The target is the HTH-type transcriptional regulator LeuO from Pseudomonadota.

Target sequence: MHNIDIESVDLNLLRVFVALIEEGGASRAALRLGVTQPAVSAALARLREIYADPLFERTGRGLRPTVRANELAPLIGEALNRCRQALALSVAGKDIKGRTITVGLSDDAEIALGQGLLALVDKHLDGLRILFRQTHSGLVQDMLMRHQVDIAVSAGGLSSP

Starting binder sequence: SRKEEIKKRYRELFKSGKLYIFRRTDDPDKPIKSFNPKDPGKLKVIEDFGSFNEQQIIEVILLLIEFLLEDDN

The predicted pose of the binder on its target:
């Protein structure tokens, strides 16, 4: 049984894989990544060794993913998206101090959620302030569009005033 | 207590798919997006690292709200 050790794999190879999936050709993938076509070709060769699959086949002037590549695409795409989210959260952690997010809640929703939300925000989003504003389903759309709240919680669908 | 009854009611609304969470979007054709915790993929991965960090904070707050509604302390 041959196990691939994630610590021994150059994870930038996954960026190349996603670029090839989305662009459909090595030239456009290279442009998107800011690298040369030979660098993309070398990365694809490494990916082929890792997955023991061609991953992409030539179709005239472009590349078509194999069945294996199509199966991998959502998994690799999700992994990279999680990495992007983690990096964005790190930047947000530095940029959130002193910022205010206004949450629209009914009186009952504030009773149900308010203190718990404040405790979790204080624990996980240090420096972020939460402001509660009273809402109900008839006001939610207007308050969101007028930037009076940033999010709203409602027991029911969206209603027009 | 009355507080505990209200919390129980909101957990039931959440579990039955009748609790909605709304936010603005940058799409002028769909300026408001609703989030129903019963939908698969209810949290979206943020794909633009150089853009609006407020959206990222809102997504974390939505996750915290979901955690409160699912967890019985």
């Amino acid at each position: 049984m041959h196990n691939i050790d994630i610590e021994s794999v150059d994870l930038n190879l996954l960026r190349v894989f996603v670029a090839l999936i989305e662009e459909g050709g090595a030239s456009r993938a290279a442009l998107r990544l800011g690298v040369t076509q030979p660098a993309v070709s070398a990365a694809l060769a490494r990916l082929r060794e890792i997955y023991a699959d061609p991953l992409f086949e030539r179709t005239g002037r472009g590349l078509r993913p194999t069945v294996r590549a199509n199966e991998l695409a959502p998994l690799i795409g999700e992994a990279l998206n999680r990495c992007r989210q983690a990096l964005a959260l790190s930047v947000a952690g530095k940029d959130i101090k002193g910022r205010t997010i206004t949450v629209g809640l009914s009186d009952d929703a504030e009773i149900a959620l308010g203190q718990g939300l404040l405790a979790l925000v204080d624990k996980h989003l240090d420096g972020l302030r939460i402001l509660f504003r009273q809402t109900h389903s008839g006001l939610v759309q207007d308050m969101l569009m007028r930037h009076q709240v940033d999010i709203a919680v409602s027991a029911g669908g969206l209603s027009s005033p | 207590s009355r507080k505990e009854e209200i919390k129980k009611r909101y957990r039931e609304l959440f579990k039955s798919g009748k609790l909605y969470i709304f936010r603005r979007t940058d799409d002028p054709d769909k300026p408001i997006k609703s989030f129903n915790p019963k939908d698969p993929g209810k949290l979206k991965v943020i794909e633009d690292f150089g853009s609006f960090n407020e959206q990222q904070i809102i997504e974390v707050i939505l996750l915290l709200i979901e955690f409160l509604l699912e967890d019985d302390n």

All structures and effects on binding described here come from computational prediction, not laboratory measurement.

The first candidate makes the binder substitutions K15E, in helix 1, and I58L, in helix 3. K15 has no lasting contact with the target, while I58 rests against target I151. With both included, the binder is predicted to track the starting design closely. Neither new residue holds a contact, which suggests that the one from I58 is dispensable. The starting sequence remains the working design.

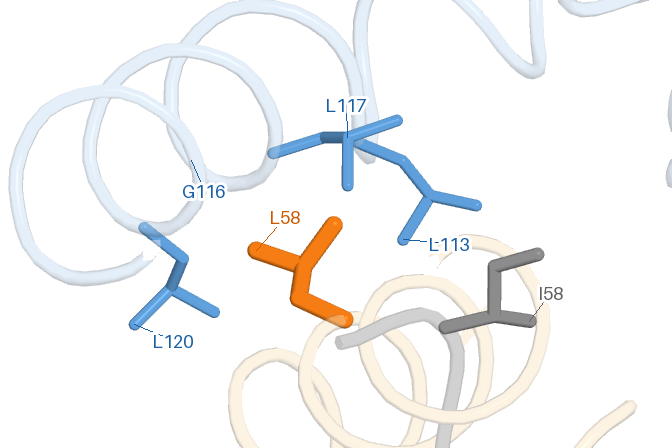
I58L near target L113, G116, L117 and L120, with the old side chain in gray, the new one in orange and target residues in blue. Only one of the repeated predictions is pictured each time, with dashes for its possible hydrogen bonds; a bond that most other predictions lack is treated as absent in the text.

The next candidate combines Y10R and L62A. Y10, in helix 1, lies against target D108, A109 and A112 and hydrogen-bonds to S106 and the A109 backbone; L62, in helix 3, only grazes target I151. This variant loses predicted affinity and is dropped. R10 touches only target A112, bonding to its backbone, A62 still grazes I151, and the binder repositions. A flexible arginine may be a poor stand-in for the broad ring, though L62A could share the blame.

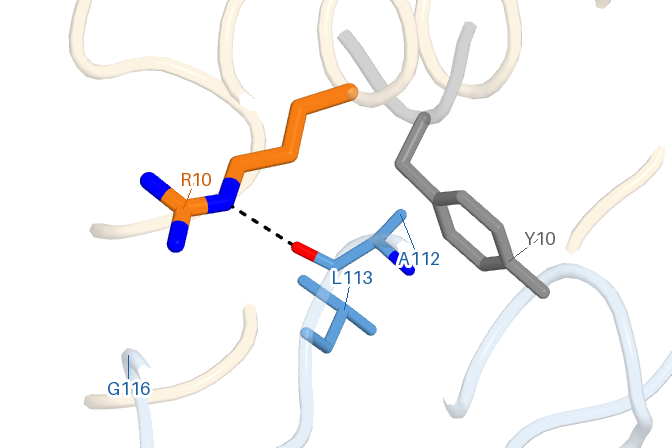
Y10R with target A112, L113 and G116.

R23F changes a strand 1 residue that lightly brushes target L144, D150 and I151. The model calls it a likely improvement, and it enters the working design. F23 brushes the same residues, but binder helix 3 gains contacts: F52 makes a backbone hydrogen bond with target R99, I58 reaches target D150 and I61 meets target L128. An uncharged ring may suit this partly hydrophobic spot, or help seat the helix indirectly.

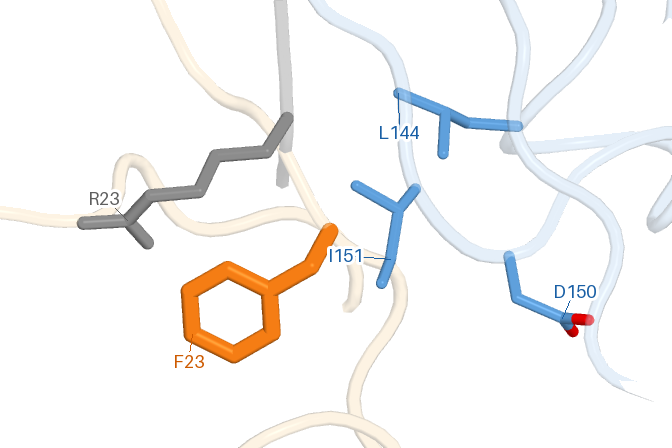
R23F beside target L144, D150 and I151.

I6A and E66K come together. I6, in helix 1, leans on target D108 and I111, whereas E66, in helix 3, has no regular partner on the target. If both are introduced, binding is predicted to improve, so both are carried forward. A6 sits against target A112 and K66 skims target H124, while binder R24 and I61 give up some contacts. The smaller alanine may let helix 1 settle differently, but neither substitution can be credited separately.

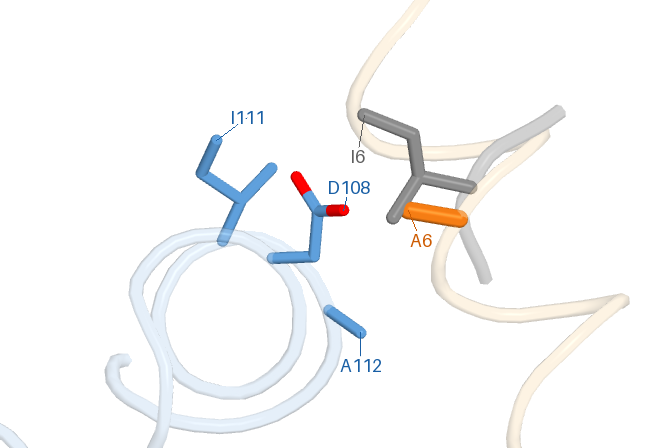
I6A with target D108, I111 and A112.

L64Y replaces a helix 3 leucine that now rests on target L117. The variant is likely to bind less avidly than the working design, according to the model, and is set aside. Y64 spreads across target L117, L120, V121, H124 and L125, so touching more does not ensure a better result. A bulky ring with a polar hydroxyl may fit this largely aliphatic surface less comfortably than leucine.

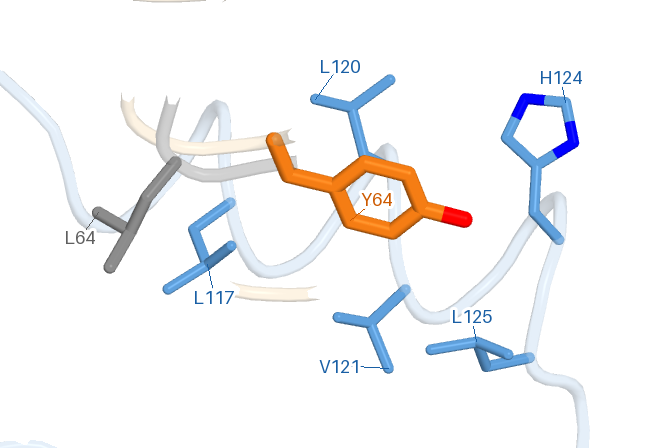
L64Y against target L117, L120, V121, H124 and L125.

F52Y and L63V both alter helix 3, where F52 touches target R99 and L63 covers target L120, V121, H124 and L125. The prediction for the pair is that binding is down, and neither is kept. Y52 has a backbone hydrogen bond with target R99, but V63 no longer engages the target. Valine's shorter reach and weaker preference for helices offer a plausible explanation, although F52Y may contribute.

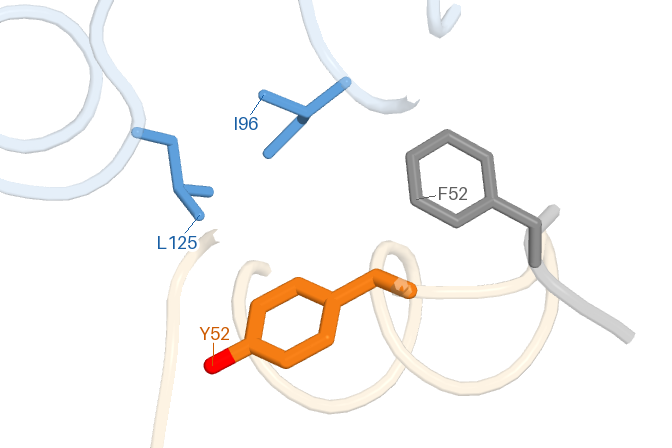
F52Y near target I96 and L125.

Q56K swaps a helix 3 glutamine that lies against target L128. With this substitution, the binder is expected to underperform the working design, which stays unchanged. K56 finds no stable partner, though binder F52, I61 and L68 pick up contacts. One possible cost is the positive charge introduced near target R99.

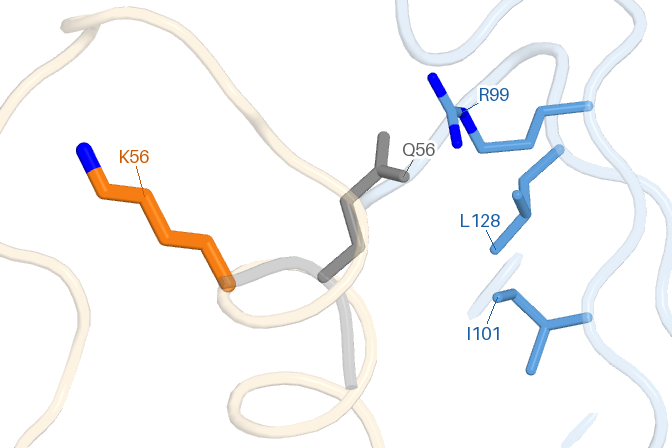
Q56K near target R99, I101 and L128.

E59K reverses the charge of a helix 3 residue that touches target L125. The variant gains predicted affinity and becomes the working design. K59 still touches L125, binder L64 gains target L113, and the salt bridge from binder R9 to target D108 disappears. Lysine's long aliphatic stem can lie against a leucine while leaving its charge in water, but these contacts do not clearly explain the gain.

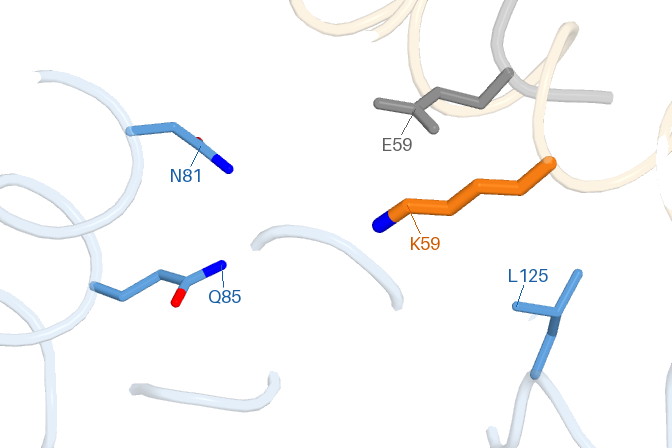
E59K with target N81, Q85 and L125.

K3R is paired with Q56A. K3, in helix 1, grazes target I111 and Q115, and Q56 is now in light contact with target I96, R99, I101 and L128. The pair is likely a wash in the model and is not adopted. R3 rests on target I111 and hydrogen-bonds to Q115, while A56 just brushes target R99 and I101. Unless the two effects cancel, the new bond adds little and the glutamine is expendable, which points to lysine itself as the earlier problem at position 56.

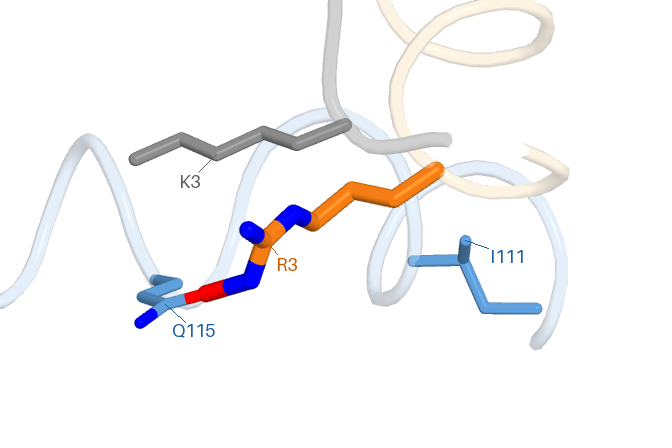
K3R beside target I111 and Q115.

Y20F is tried along with L64Y. Y20, in strand 1, shares a backbone hydrogen bond with target S154, and L64 now sits against target L113 and L117. If both are introduced, binding is predicted to weaken sharply, so they are discarded. F20 keeps the backbone bond and touches target G156 and G157. Y64 bonds to the backbone of target A88 and lies against A88, L89, L117, L120, V121 and L125. The binder moves, with its N53 leaving target R99 and its I57 leaving target D150 and I151. Given its earlier result, the bulky Y64 is the main suspect.

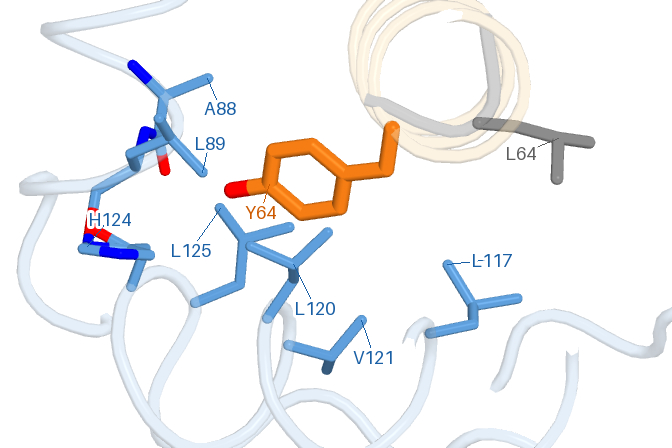
L64Y among target A88, L89, L117, L120, V121, H124 and L125.

Y20F is then made alone, at the same strand position bonded to target S154. This variant is expected to bind about as well as the working design, which is retained. F20 preserves the bond and touches target A155 and G156. A backbone bond does not need the tyrosine hydroxyl, which probably explains the tolerance and further implicates L64Y in the previous loss.

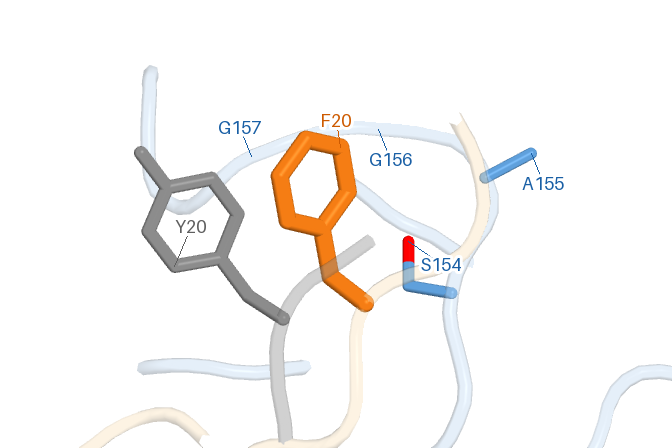
Y20F along target S154, A155, G156 and G157.

E54Y replaces a helix 3 glutamate that at this stage makes no consistent contact with the target. Here the computed call is that binding is far down, and the substitution is dropped. Y54 lies against target I101 and D150 and hydrogen-bonds to D150, but the binder changes position and loses its N53 bond to target R99 and its I57 contact with D150. The ring may win its contacts by displacing helix 3 from a better seat.

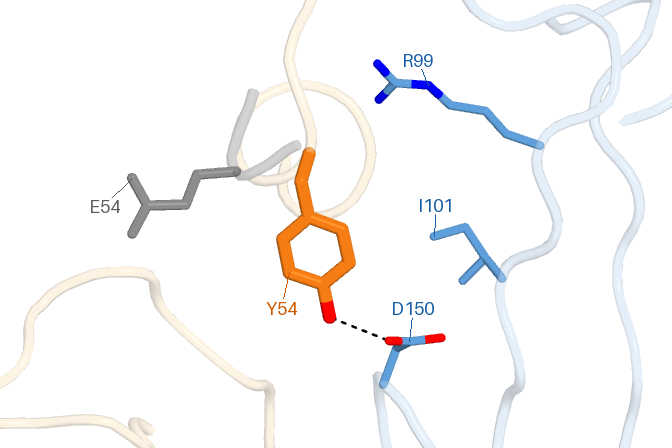
E54Y with target R99, I101 and D150.

Y10L and F23H are combined. Y10 covers target D108, A109 and A112, and F23 lightly touches target L144, D150 and I151. With both included, the binder is predicted to fall far short of the working design, and neither is kept. L10 meets target A109 and L113, while H23 grazes only L144 and D150. The binder slips, and its R24 loses a backbone bond with target D150. Losing the ring at 10 or adding polarity at 23 could each be responsible.

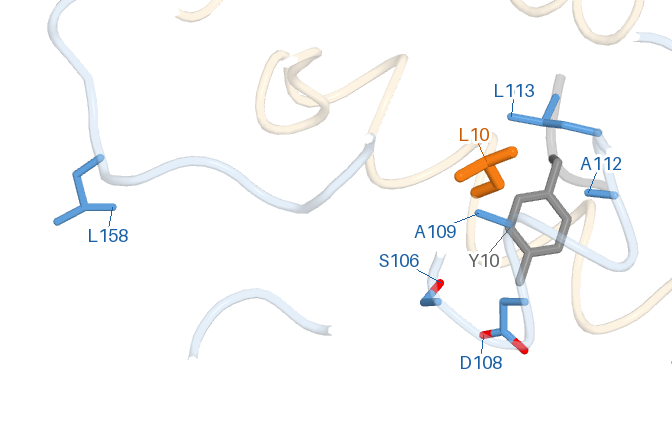
Y10L near target S106, D108, A109, A112, L113 and L158.

I58L returns by itself, with I58 in helix 3 now lacking any persistent target contact. The variant keeps its predicted affinity and is not taken up. L58 also stays clear of the target, so exchanging similar hydrophobic side chains here probably leaves the interface undisturbed.

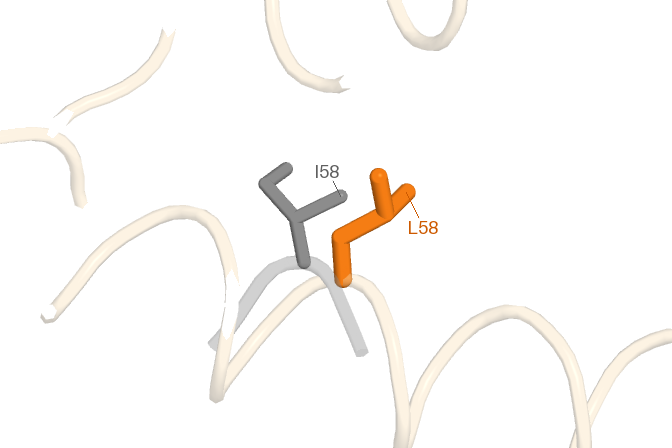
I58L, with no target residue close enough to be drawn.

F49L changes a binder loop residue that has no sustained contact with the target. It is likely a major setback, by the model's account, and is left out. L49 makes no contact either, yet the binder settles differently, separating its L19 from target A155, its N53 from R99 and its I57 from D150. Direct contacts cannot explain this; the phenylalanine may support the binder's own fold just ahead of helix 3.

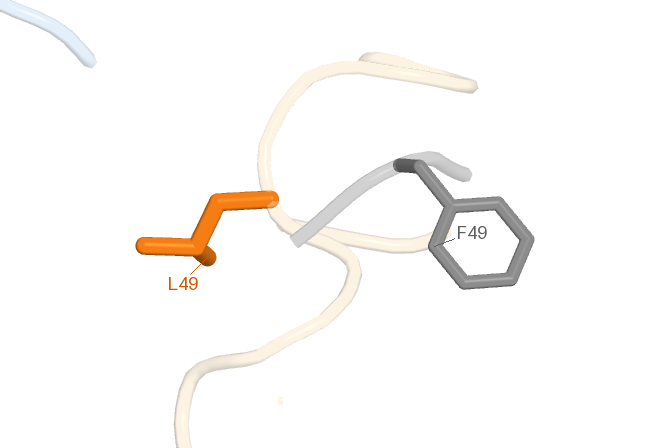
F49L, with no target residue near enough to show.

N53G removes a helix 3 side chain at a position that hydrogen-bonds to target R99. If it is introduced, binding is predicted to stay about the same, and the working design keeps N53. G53 makes no lasting contact. The bond therefore seems to be worth little, and its loss in earlier candidates was probably a symptom of the binder moving.

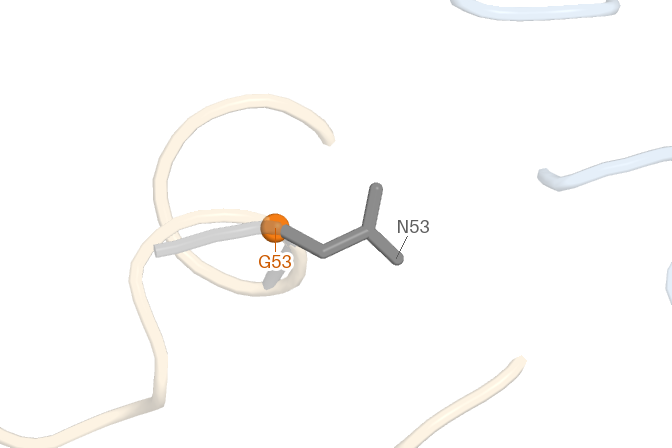
N53G, with no target residue within drawing range.

The best design overall carries I6A, R23F, E59K and E66K. It is predicted to bind far better than the starting design, and its interface is modelled with confidence.

Final binder sequence: SRKEEAKKRYRELFKSGKLYIFFRTDDPDKPIKSFNPKDPGKLKVIEDFGSFNEQQIIKVILLLIKFLLEDDN

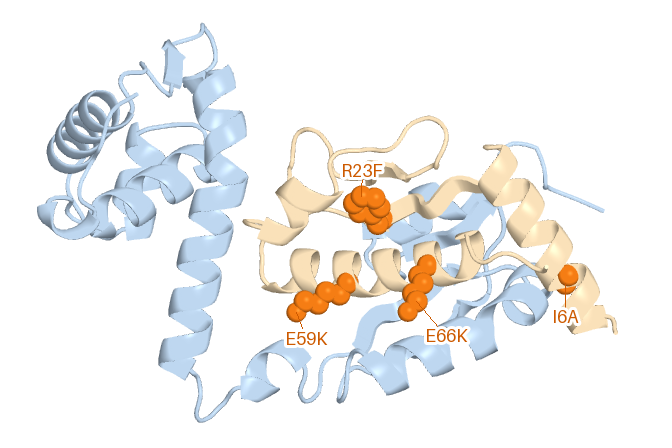
The whole final complex, with the target in pale blue, the binder in pale orange and the side chains that differ from the start as orange spheres.

The predictions favor a binder that pairs a strand with the target and lays a hydrophobic helix face alongside it. Binder Y20, F22 and R24 make backbone bonds with target S154, A152 and D150, respectively, and R24 adds a salt bridge to D150. Hydrophobic binder residues L19, F22, P31 and I32 cover the surroundings, including target V140, L144, M145 and V153. Position 20 accepts either tyrosine or phenylalanine, and position 23 does better with phenylalanine than with arginine.

On binder helix 3, I57, V60, I61, L63, L64 and F67 supply nonpolar side chains to the surface formed by target I101, L113, L117, L120, V121, L125 and I151. The predictions favor leucine at 64, probably leucine at 63, and lysine over glutamate at 59. On helix 1, the Y10 ring over target D108, A109 and A112 seems worth keeping, though it is only ever replaced alongside another substitution. Alanine at 6 and lysine at 66 are supported as a pair.

The predictions argue against tyrosine at binder positions 54 and 64, lysine at 56, and leucine in place of F49, even though that residue holds no contact with the target. Additional contacts or hydrogen bonds appear to be a poor trade when they unseat the rest of the binder.